A binder for this glutaredoxin domain-containing protein faces a chemically mixed site. Tyrosine, tryptophan and proline rings offer surface to bury, but they sit among charged side chains and loop backbone, polar groups that need new partners when they lose their water.

Target sequence: MASGSQGINISEMIDNLINNNKVMVFSKSYCPYCLNAKDLLDELNIPFRTIELDQDPLGYLIQDTLSKMTGQWTVPNIFINGRSIGGCDDLNILHTKGQLEEILAE

Starting minibinder, 83 residues: SVEAARRLFPKHFPKMARALLERLEGVESEEELRRQARLFFEDVFGDRDHSEDDLDDELWDEMTDQGVAYIRRERARLRRERQ

Computed backbone of the complex, before any changes:
């Protein structure tokens, strides 16, 4: 595989993930907050895409870029309809307030 | 928050402990095991820019103790299997 002729644009990769998936969850596989956020989405039958930053060779670069884009270093880092929702607490608050369905319909 | 950590730690400990064991492969010193385990749990549960999310030293020590205890038990089990 030729690697010297191809650049990796982390910002473009993140934008593609966020814009091609109605719900995008940047995650670490061992993180209890990530596991709870995924559990909630599964309970509600909401499809989502996830990438496990602890298992991805570019994980640190992705996390660092997300921090610069959103101001949030922590996982889970959740996007719905291309917009930053925040983390596990933010998702739970939206659900508790009955606002999650409206955000998903946007 | 302290309430979230107390609920989530026991619920998800098996996955966290396995990840910790893998991360600390080769670390033998008790002092270093505790230091690294503390850093791991601080990364997982640490401050999210809210003072209400600060955990006290007793809770950090409890999580660290359980993580280190898991590592020591698993390493001992593996040594017995090689004999």
């Amino acid at each position: 595989m030729a690697s010297g002729s191809q650049g990796i644009n982390i910002s473009e990769m993140i934008d593609n993930l966020i814009n091609n998936n109605k719900v995008m969850v940047f995650s670490k596989s061992y993180c209890p907050y990530c596991l709870n956020a995924k559990d909630l989405l599964d309970e509600l039958n909401i499809p989502f895409r996830t990438i496990e930053l602890d298992q991805d060779p570019l994980g640190y670069l992705i996390q660092d870029t997300l921090s610069k884009m959103t101001g949030q270093w922590t996982v889970p880092n959740i996007f719905i309809n291309g917009r930053s929702i925040g983390g596990c607490d933010d998702l739970n608050i939206l659900h508790t307030k009955g606002q999650l369905e409206e955000i998903l319909a946007e | 928050s302290v309430e979230a950590a107390r609920r989530l730690f026991p619920k998800h400990f098996p996955k966290m402990a396995r990840a910790l064991l893998e991360r600390l492969e080769g670390v033998e010193s008790e002092e270093e095991l505790r230091r690294q385990a503390r850093l791991f749990f601080e990364d997982v549960f640490g401050d999210r820019d809210h003072s209400e999310d600060d955990l006290d030293d007793e809770l950090w020590d409890e999580m660290t103790d359980q993580g280190v205890a898991y590592i020591r038990r698993e390493r001992a089990r593996l040594r017995r299997e090689r004999q």

Everything here is in silico: a model predicts both the structures and the binding outcomes, and nothing is measured.

The starting binder covers the target's Y30, P32, Y33, L35 and N36 with its first two helices. Each variant is made from the working design, the best so far, and compared with it.

## Variant 1: helix 2

F45→E, D47→E and R48→S are together predicted to be beneficial, and the variant becomes the working design. The binder's F45 lay against target P32 and Y33; E45 gives up P32 but keeps Y33 and hydrogen-bonds to it. D47 had no stable partner, while the longer E47 reaches a salt bridge with target K28. R48 only grazed target T74, whereas S48 rests on Y33. The binder's F9 also settles onto P32 and Y33, perhaps making up for the lost ring.

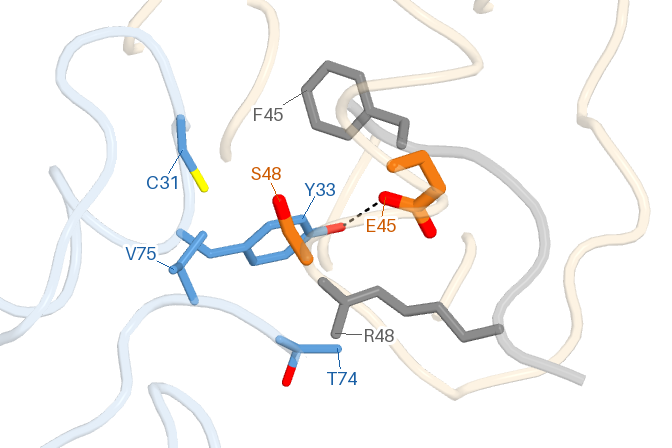
R48→S and F45→E near target C31, Y33, T74 and V75, with the old binder overlaid on the new pose (old side chains gray, new orange, target blue). In every panel, a dashed line is a polar contact in that particular model; the discussion ignores those that don't recur across predictions.

## Variant 2: positions 9, 44 and 45

With F9→W, V44→T and E45→K, the binder is far less likely to bind, by the model. No reliable complex emerges, so only the old contacts offer clues. All three positions sat on the ring cluster of target Y30, P32 and Y33. Extra bulk, a hydroxyl in a nonpolar contact or the reversed charge could each disturb that fit.

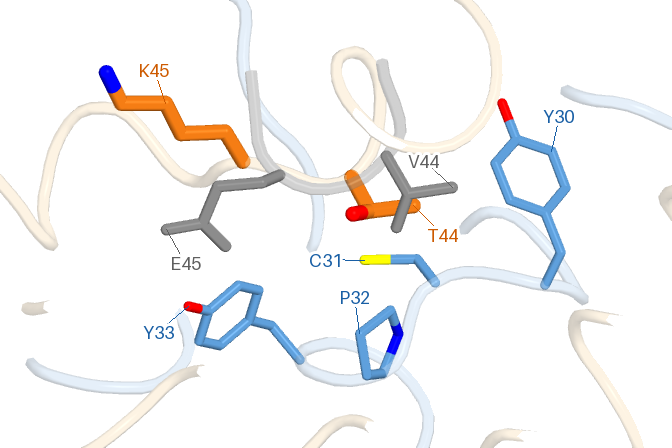
V44→T and E45→K beside target Y30, C31, P32 and Y33.

## Variant 3: positions 12, 50 and 71

H12→Y, H50→G and I71→V score above the working design and are carried forward. On helix 1, H12 touched target P32 and L35. Y12 keeps both, extends to N36 and D39, and hydrogen-bonds to D39, as suits a longer aromatic side chain tipped with a hydroxyl. Loop residue G50 just brushes target Y33, and position 71 in helix 3 makes no lasting contact. The tyrosine is the likeliest contributor, though it is not tested alone.

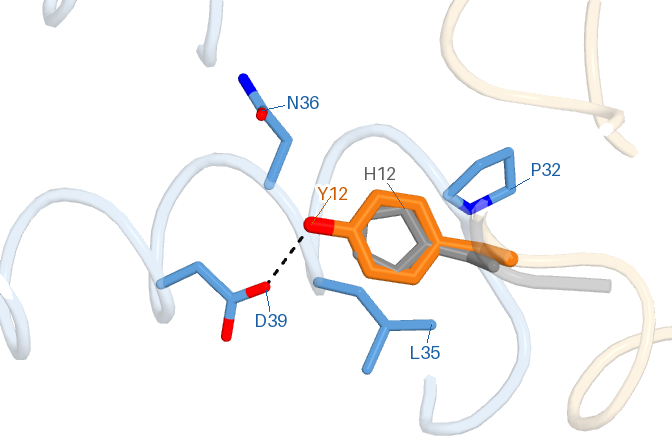
H12→Y with target P32, L35, N36 and D39.

## Variant 4: positions 4, 8 and 49

A4→G, L8→V and D49→E are predicted to be strongly deleterious, and the model cannot place the binder with confidence. In helix 1, A4 skimmed target Y33, and L8 covered Y33 and N36. Glycine may loosen that helix, while valine has less reach than leucine. The binder's D49 sat near target D90, and glutamate would preserve that pairing of negative charges.

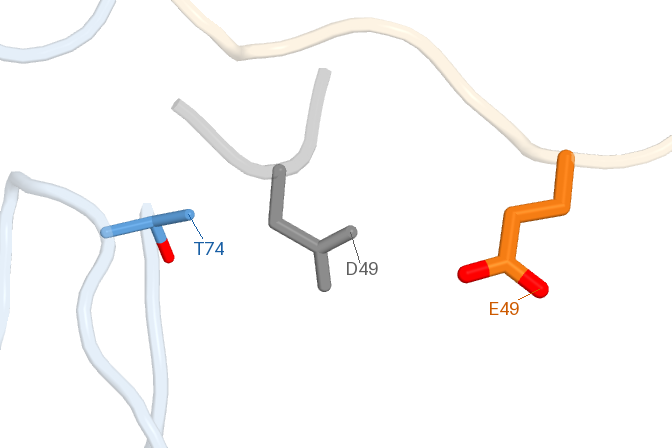
D49→E near target T74, with the variant overlaid on the earlier pose.

## Variant 5: positions 5, 19 and 46

The combination of A5→T, A19→G and G46→V scores below the working design. T5 turns a marginal contact with target Y33 into a hydrogen bond, but the binder's F9 and E45 both lose hold of that tyrosine. G19 drops alanine's contact with target Y30, and V46, like the glycine, only grazes T74. The new bond seems a poor trade for the established contacts.

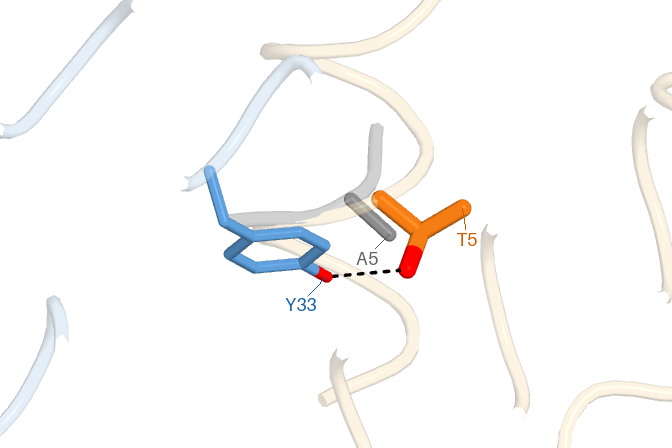
A5→T next to target Y33.

## Variant 6: positions 10, 54 and 74

By the model, P10→E, D54→G and E74→N make the design less likely to bind. These binder positions, in helix 1, a loop and helix 3, have no stable target contact before or after. A backbone hydrogen bond between binder E47 and target V75 disappears, which suggests an indirect shift, but the contacts do not reveal its cause.

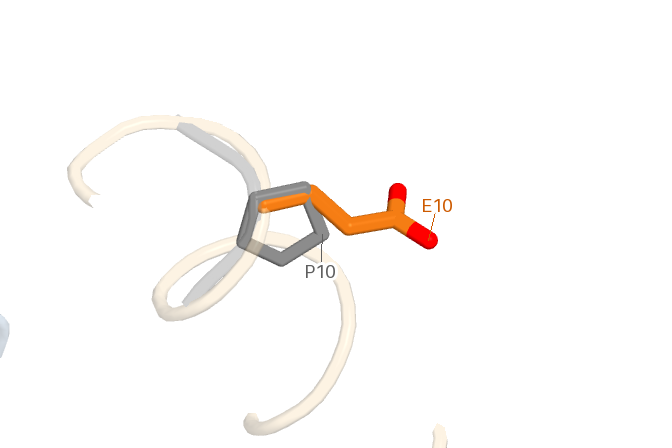
P10→E, with no target residue near enough to draw.

## Variant 7: positions 12, 44 and 51

Y12→G, V44→I and S51→N score far below the working design, leaving no dependable structure of the complex. Glycine removes the side chain that spanned target P32 to D39, a plausible main cause. Isoleucine might also crowd target Y30 and P32, where V44 fitted. The loop's S51 had no steady contact to lose.

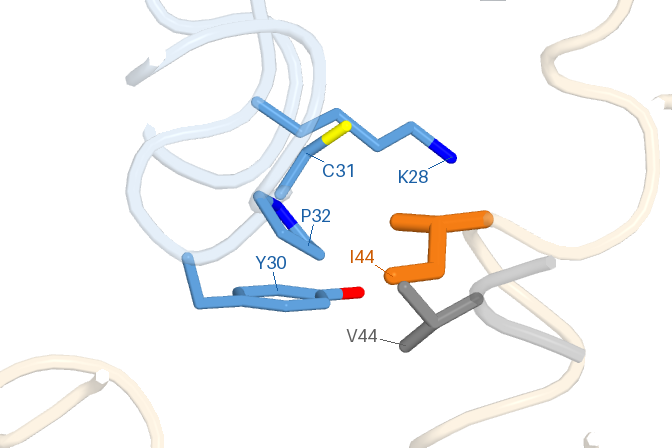
V44→I beside target K28, Y30, C31 and P32.

## Variant 8: positions 26, 46 and 49

With G26→D, G46→V and D49→K, the design is more likely to bind, by the model, and all three edits are kept. On helix 2, D49 held a negative charge near target D90. K49 instead forms a salt bridge with D89 and lies along Y33, using both its charged tip and its hydrocarbon stem. V46 now meets target W73, and the binder's S48 gains a hydrogen bond to the V75 backbone. D26, in a loop, finds no partner. G46→V also appeared in variant 5 without settling on W73, so its value may depend on its company.

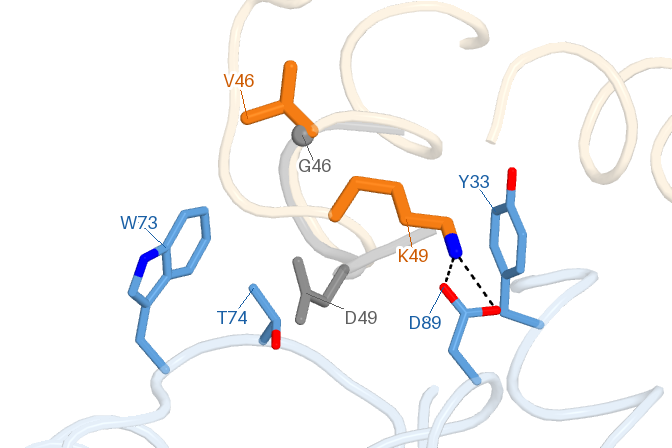
D49→K and G46→V with target Y33, W73, T74 and D89.

## Variant 9: positions 5, 48 and 76

A5→V, S48→A and A76→P are predicted to be neutral, and the working design stays as it is. Position 5 still only brushes target Y33, and position 76 in helix 3 stays out of the interface. A48 keeps serine's contact with Y33 but loses the hydrogen bond to target V75, suggesting that this bond is dispensable.

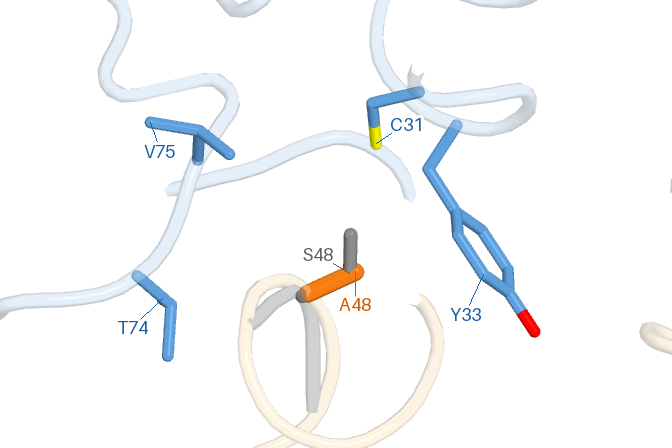
S48→A among target C31, Y33, T74 and V75.

## Variant 10: positions 12, 49 and 76

The set Y12→R, K49→Q and A76→P is predicted to be highly deleterious, and the binder's placement becomes uncertain. Arginine replaces the ring that covered target P32 and L35, and neutral glutamine cannot keep the salt bridge to D89. Since A76→P was tolerated in variant 9, the interface edits are the stronger suspects.

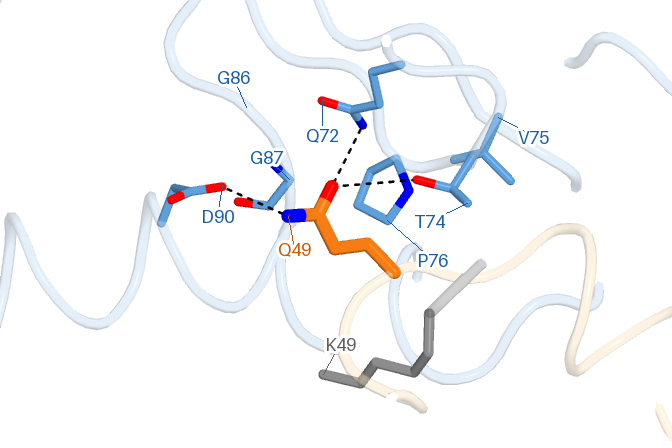
K49→Q with nearby target residues including T74, V75, G87 and D90.

## Variant 11: positions 5, 8 and 50

A variant carrying A5→R, L8→F and G50→F scores far below the working design. R5 remains at the fringe of target Y33, F8 touches Y33 and N36 as leucine did, and F50 trades faint contacts with W73 and T74 for one with Q72. The binder's S48 loses its bond to target V75, but variant 9 tolerated that. Added bulk may strain the fit; the contacts alone do not explain so large a drop.

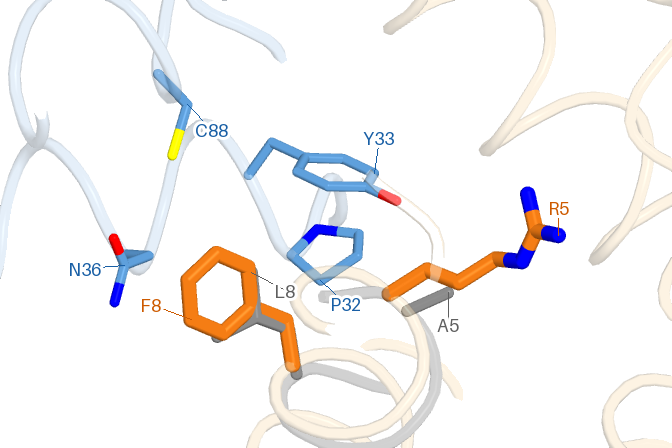
L8→F and A5→R near target P32, Y33, N36 and C88.

## Variant 12: positions 8, 40 and 48

L8→W, F40→S and S48→Q leave the design much less likely to bind, by the model, which finds no convincing arrangement for the pair. Serine removes the ring that rested on target Y30. L8 and S48 both sat against target Y33, where larger replacements may not fit.

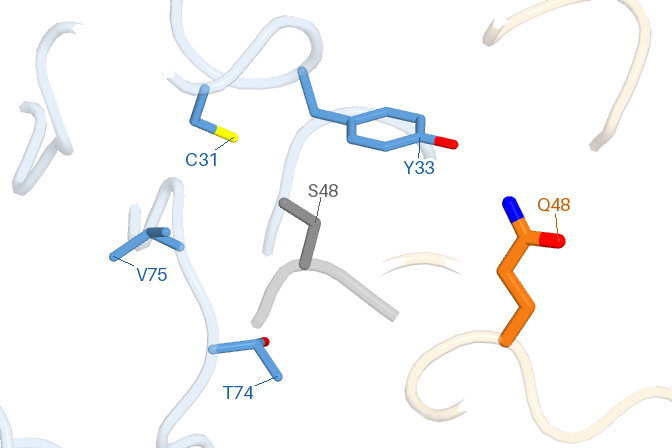
S48→Q near target C31, Y33, T74 and V75, with the variant overlaid on the earlier pose.

## Variant 13: helix 1

F9→L, Y12→F and K15→R are predicted to be strongly deleterious, mild as they look. No trustworthy pose remains to inspect. F12 lacks the hydroxyl for a bond to target D39, L9 lacks the flat ring that met P32 and Y33, and R15 brings a broader tip to a position that touched L35. The hydroxyl may matter, but this variant does not isolate it.

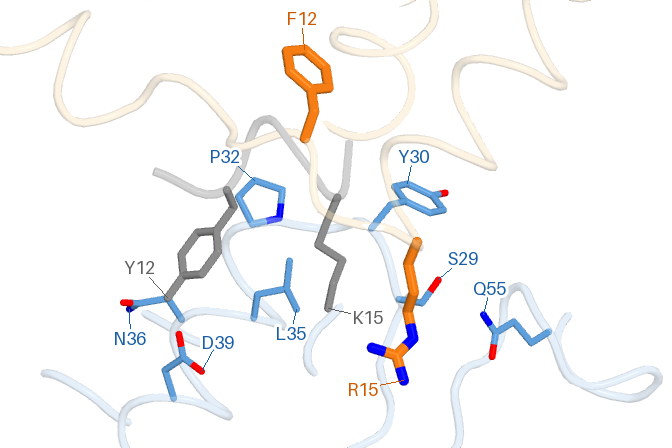
K15→R and Y12→F overlaid on the earlier pose, near target residues including P32, L35, N36 and D39.

## Variant 14: positions 12, 47 and 48

Together, Y12→L, E47→F and S48→K score far below the working design, and the predicted complex is unreliable. Phenylalanine cannot reproduce E47's salt bridge to target K28 or its hydrogen bond to Y30. Leucine offers no hydroxyl to target D39, and lysine puts a long, charged chain where a small serine met Y33. Any of these could contribute.

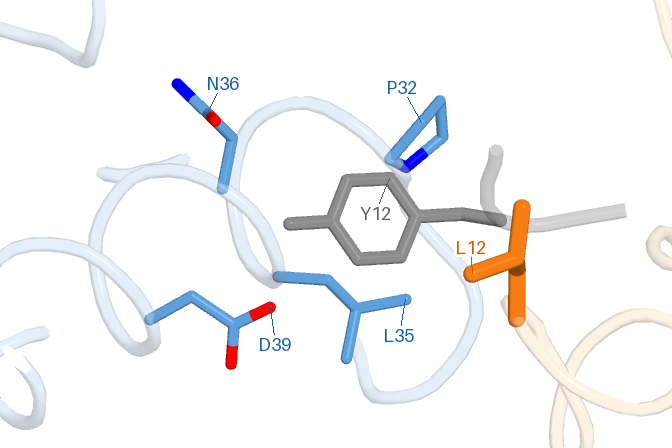
Y12→L overlaid on the earlier pose, with target P32, L35, N36 and D39.

## Variant 15: positions 12, 45 and 49

After Y12→S, E45→L and K49→R, binding is far less likely, by the model. S12 touches only target P32, giving up L35, N36 and D39. L45 loses the hydrogen bond to target Y33 and most of its contact there, while R49 preserves lysine's interactions. Elsewhere, binder K11 pairs with D39, and K15 and M16 meet Y30, but E47 and S48 lose their hydrogen bonds to Y30 and V75, respectively. The new contacts apparently cannot offset the losses.

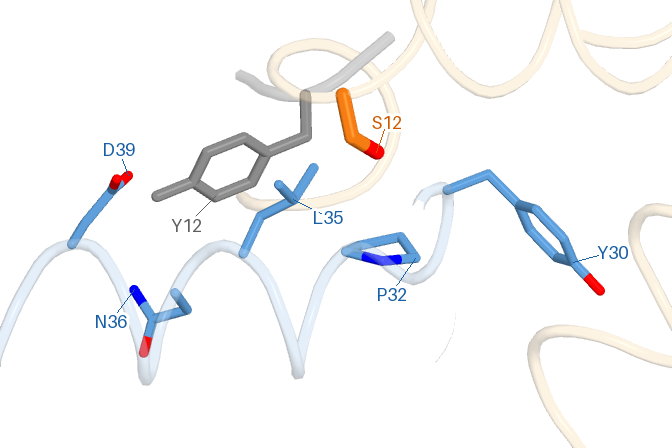
Y12→S with target Y30, P32, L35, N36 and D39.

## Variant 16: positions 7, 8 and 45

R7→K, L8→N and E45→D are predicted to be deleterious. K7 loses a faint contact with target N36, while N8 keeps leucine's partners and adds a hydrogen bond to N36. The shorter D45 still bonds to target Y33 but no longer lies against it, and binder E47 loses its bond to Y30. As in variant 5, an extra hydrogen bond does not seem to repay the disruption around it.

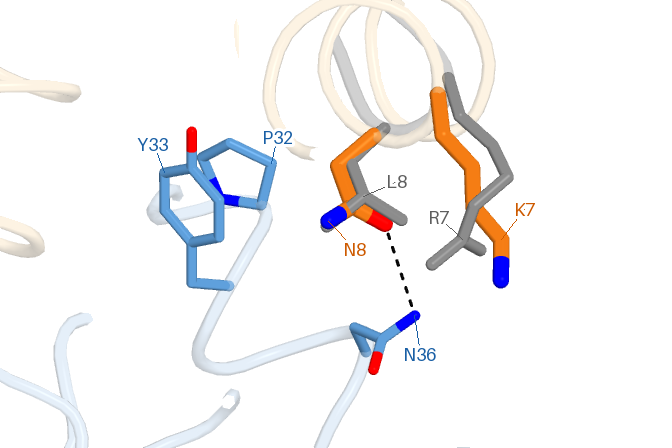
L8→N and R7→K beside target P32, Y33 and N36.

## What this target wants

The best design overall is variant 8, which scores far above the start. It carries F45→E, D47→E and R48→S from variant 1; H12→Y, H50→G and I71→V from variant 3; and its own G26→D, G46→V and D49→K.

Final sequence: SVEAARRLFPKYFPKMARALLERLEDVESEEELRRQARLFFEDVEVESKGSEDDLDDELWDEMTDQGVAYVRRERARLRRERQ

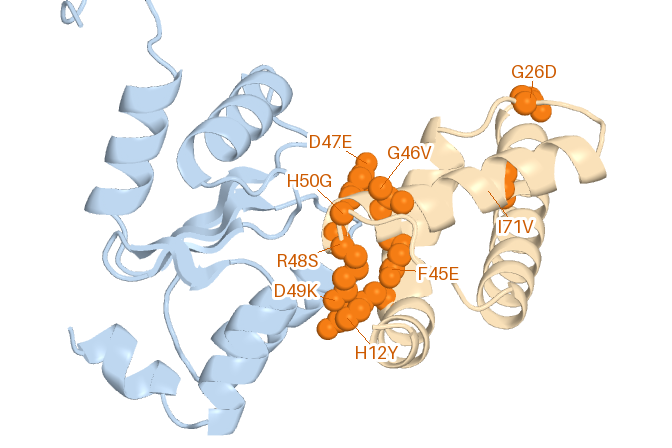
The final complex, with the target pale blue, the binder pale orange and side chains that differ from the start as orange spheres.

The model is confident in this interface, though the edits came in groups, so each residue's importance is an inference. The predictions favor nonpolar cover for the target's Y30, P32 and Y33, supplied by binder L8, F9, M16, A19, F40 and V44. At binder position 12 they favor tyrosine, whose ring lies along the target helix while its hydroxyl reaches D39. Binder K15 and V46 extend the cover to target L35 and W73.

Around that core, they favor long side chains with matching polar ends: glutamate at 45 for target Y33, glutamate at 47 for K28 and Y30, and a positive charge at 49 for D89. Binder R23 likewise pairs with target D54. Position 48 appears to want something small, either serine or alanine.

The predictions argue against replacing the binder's Y12, shortening E45 or removing its acid group, adding bulk at 8 or 48, and facing target D89 and D90 with a negative charge. They also disfavor gaining a hydrogen bond at the expense of close contact with the target's rings.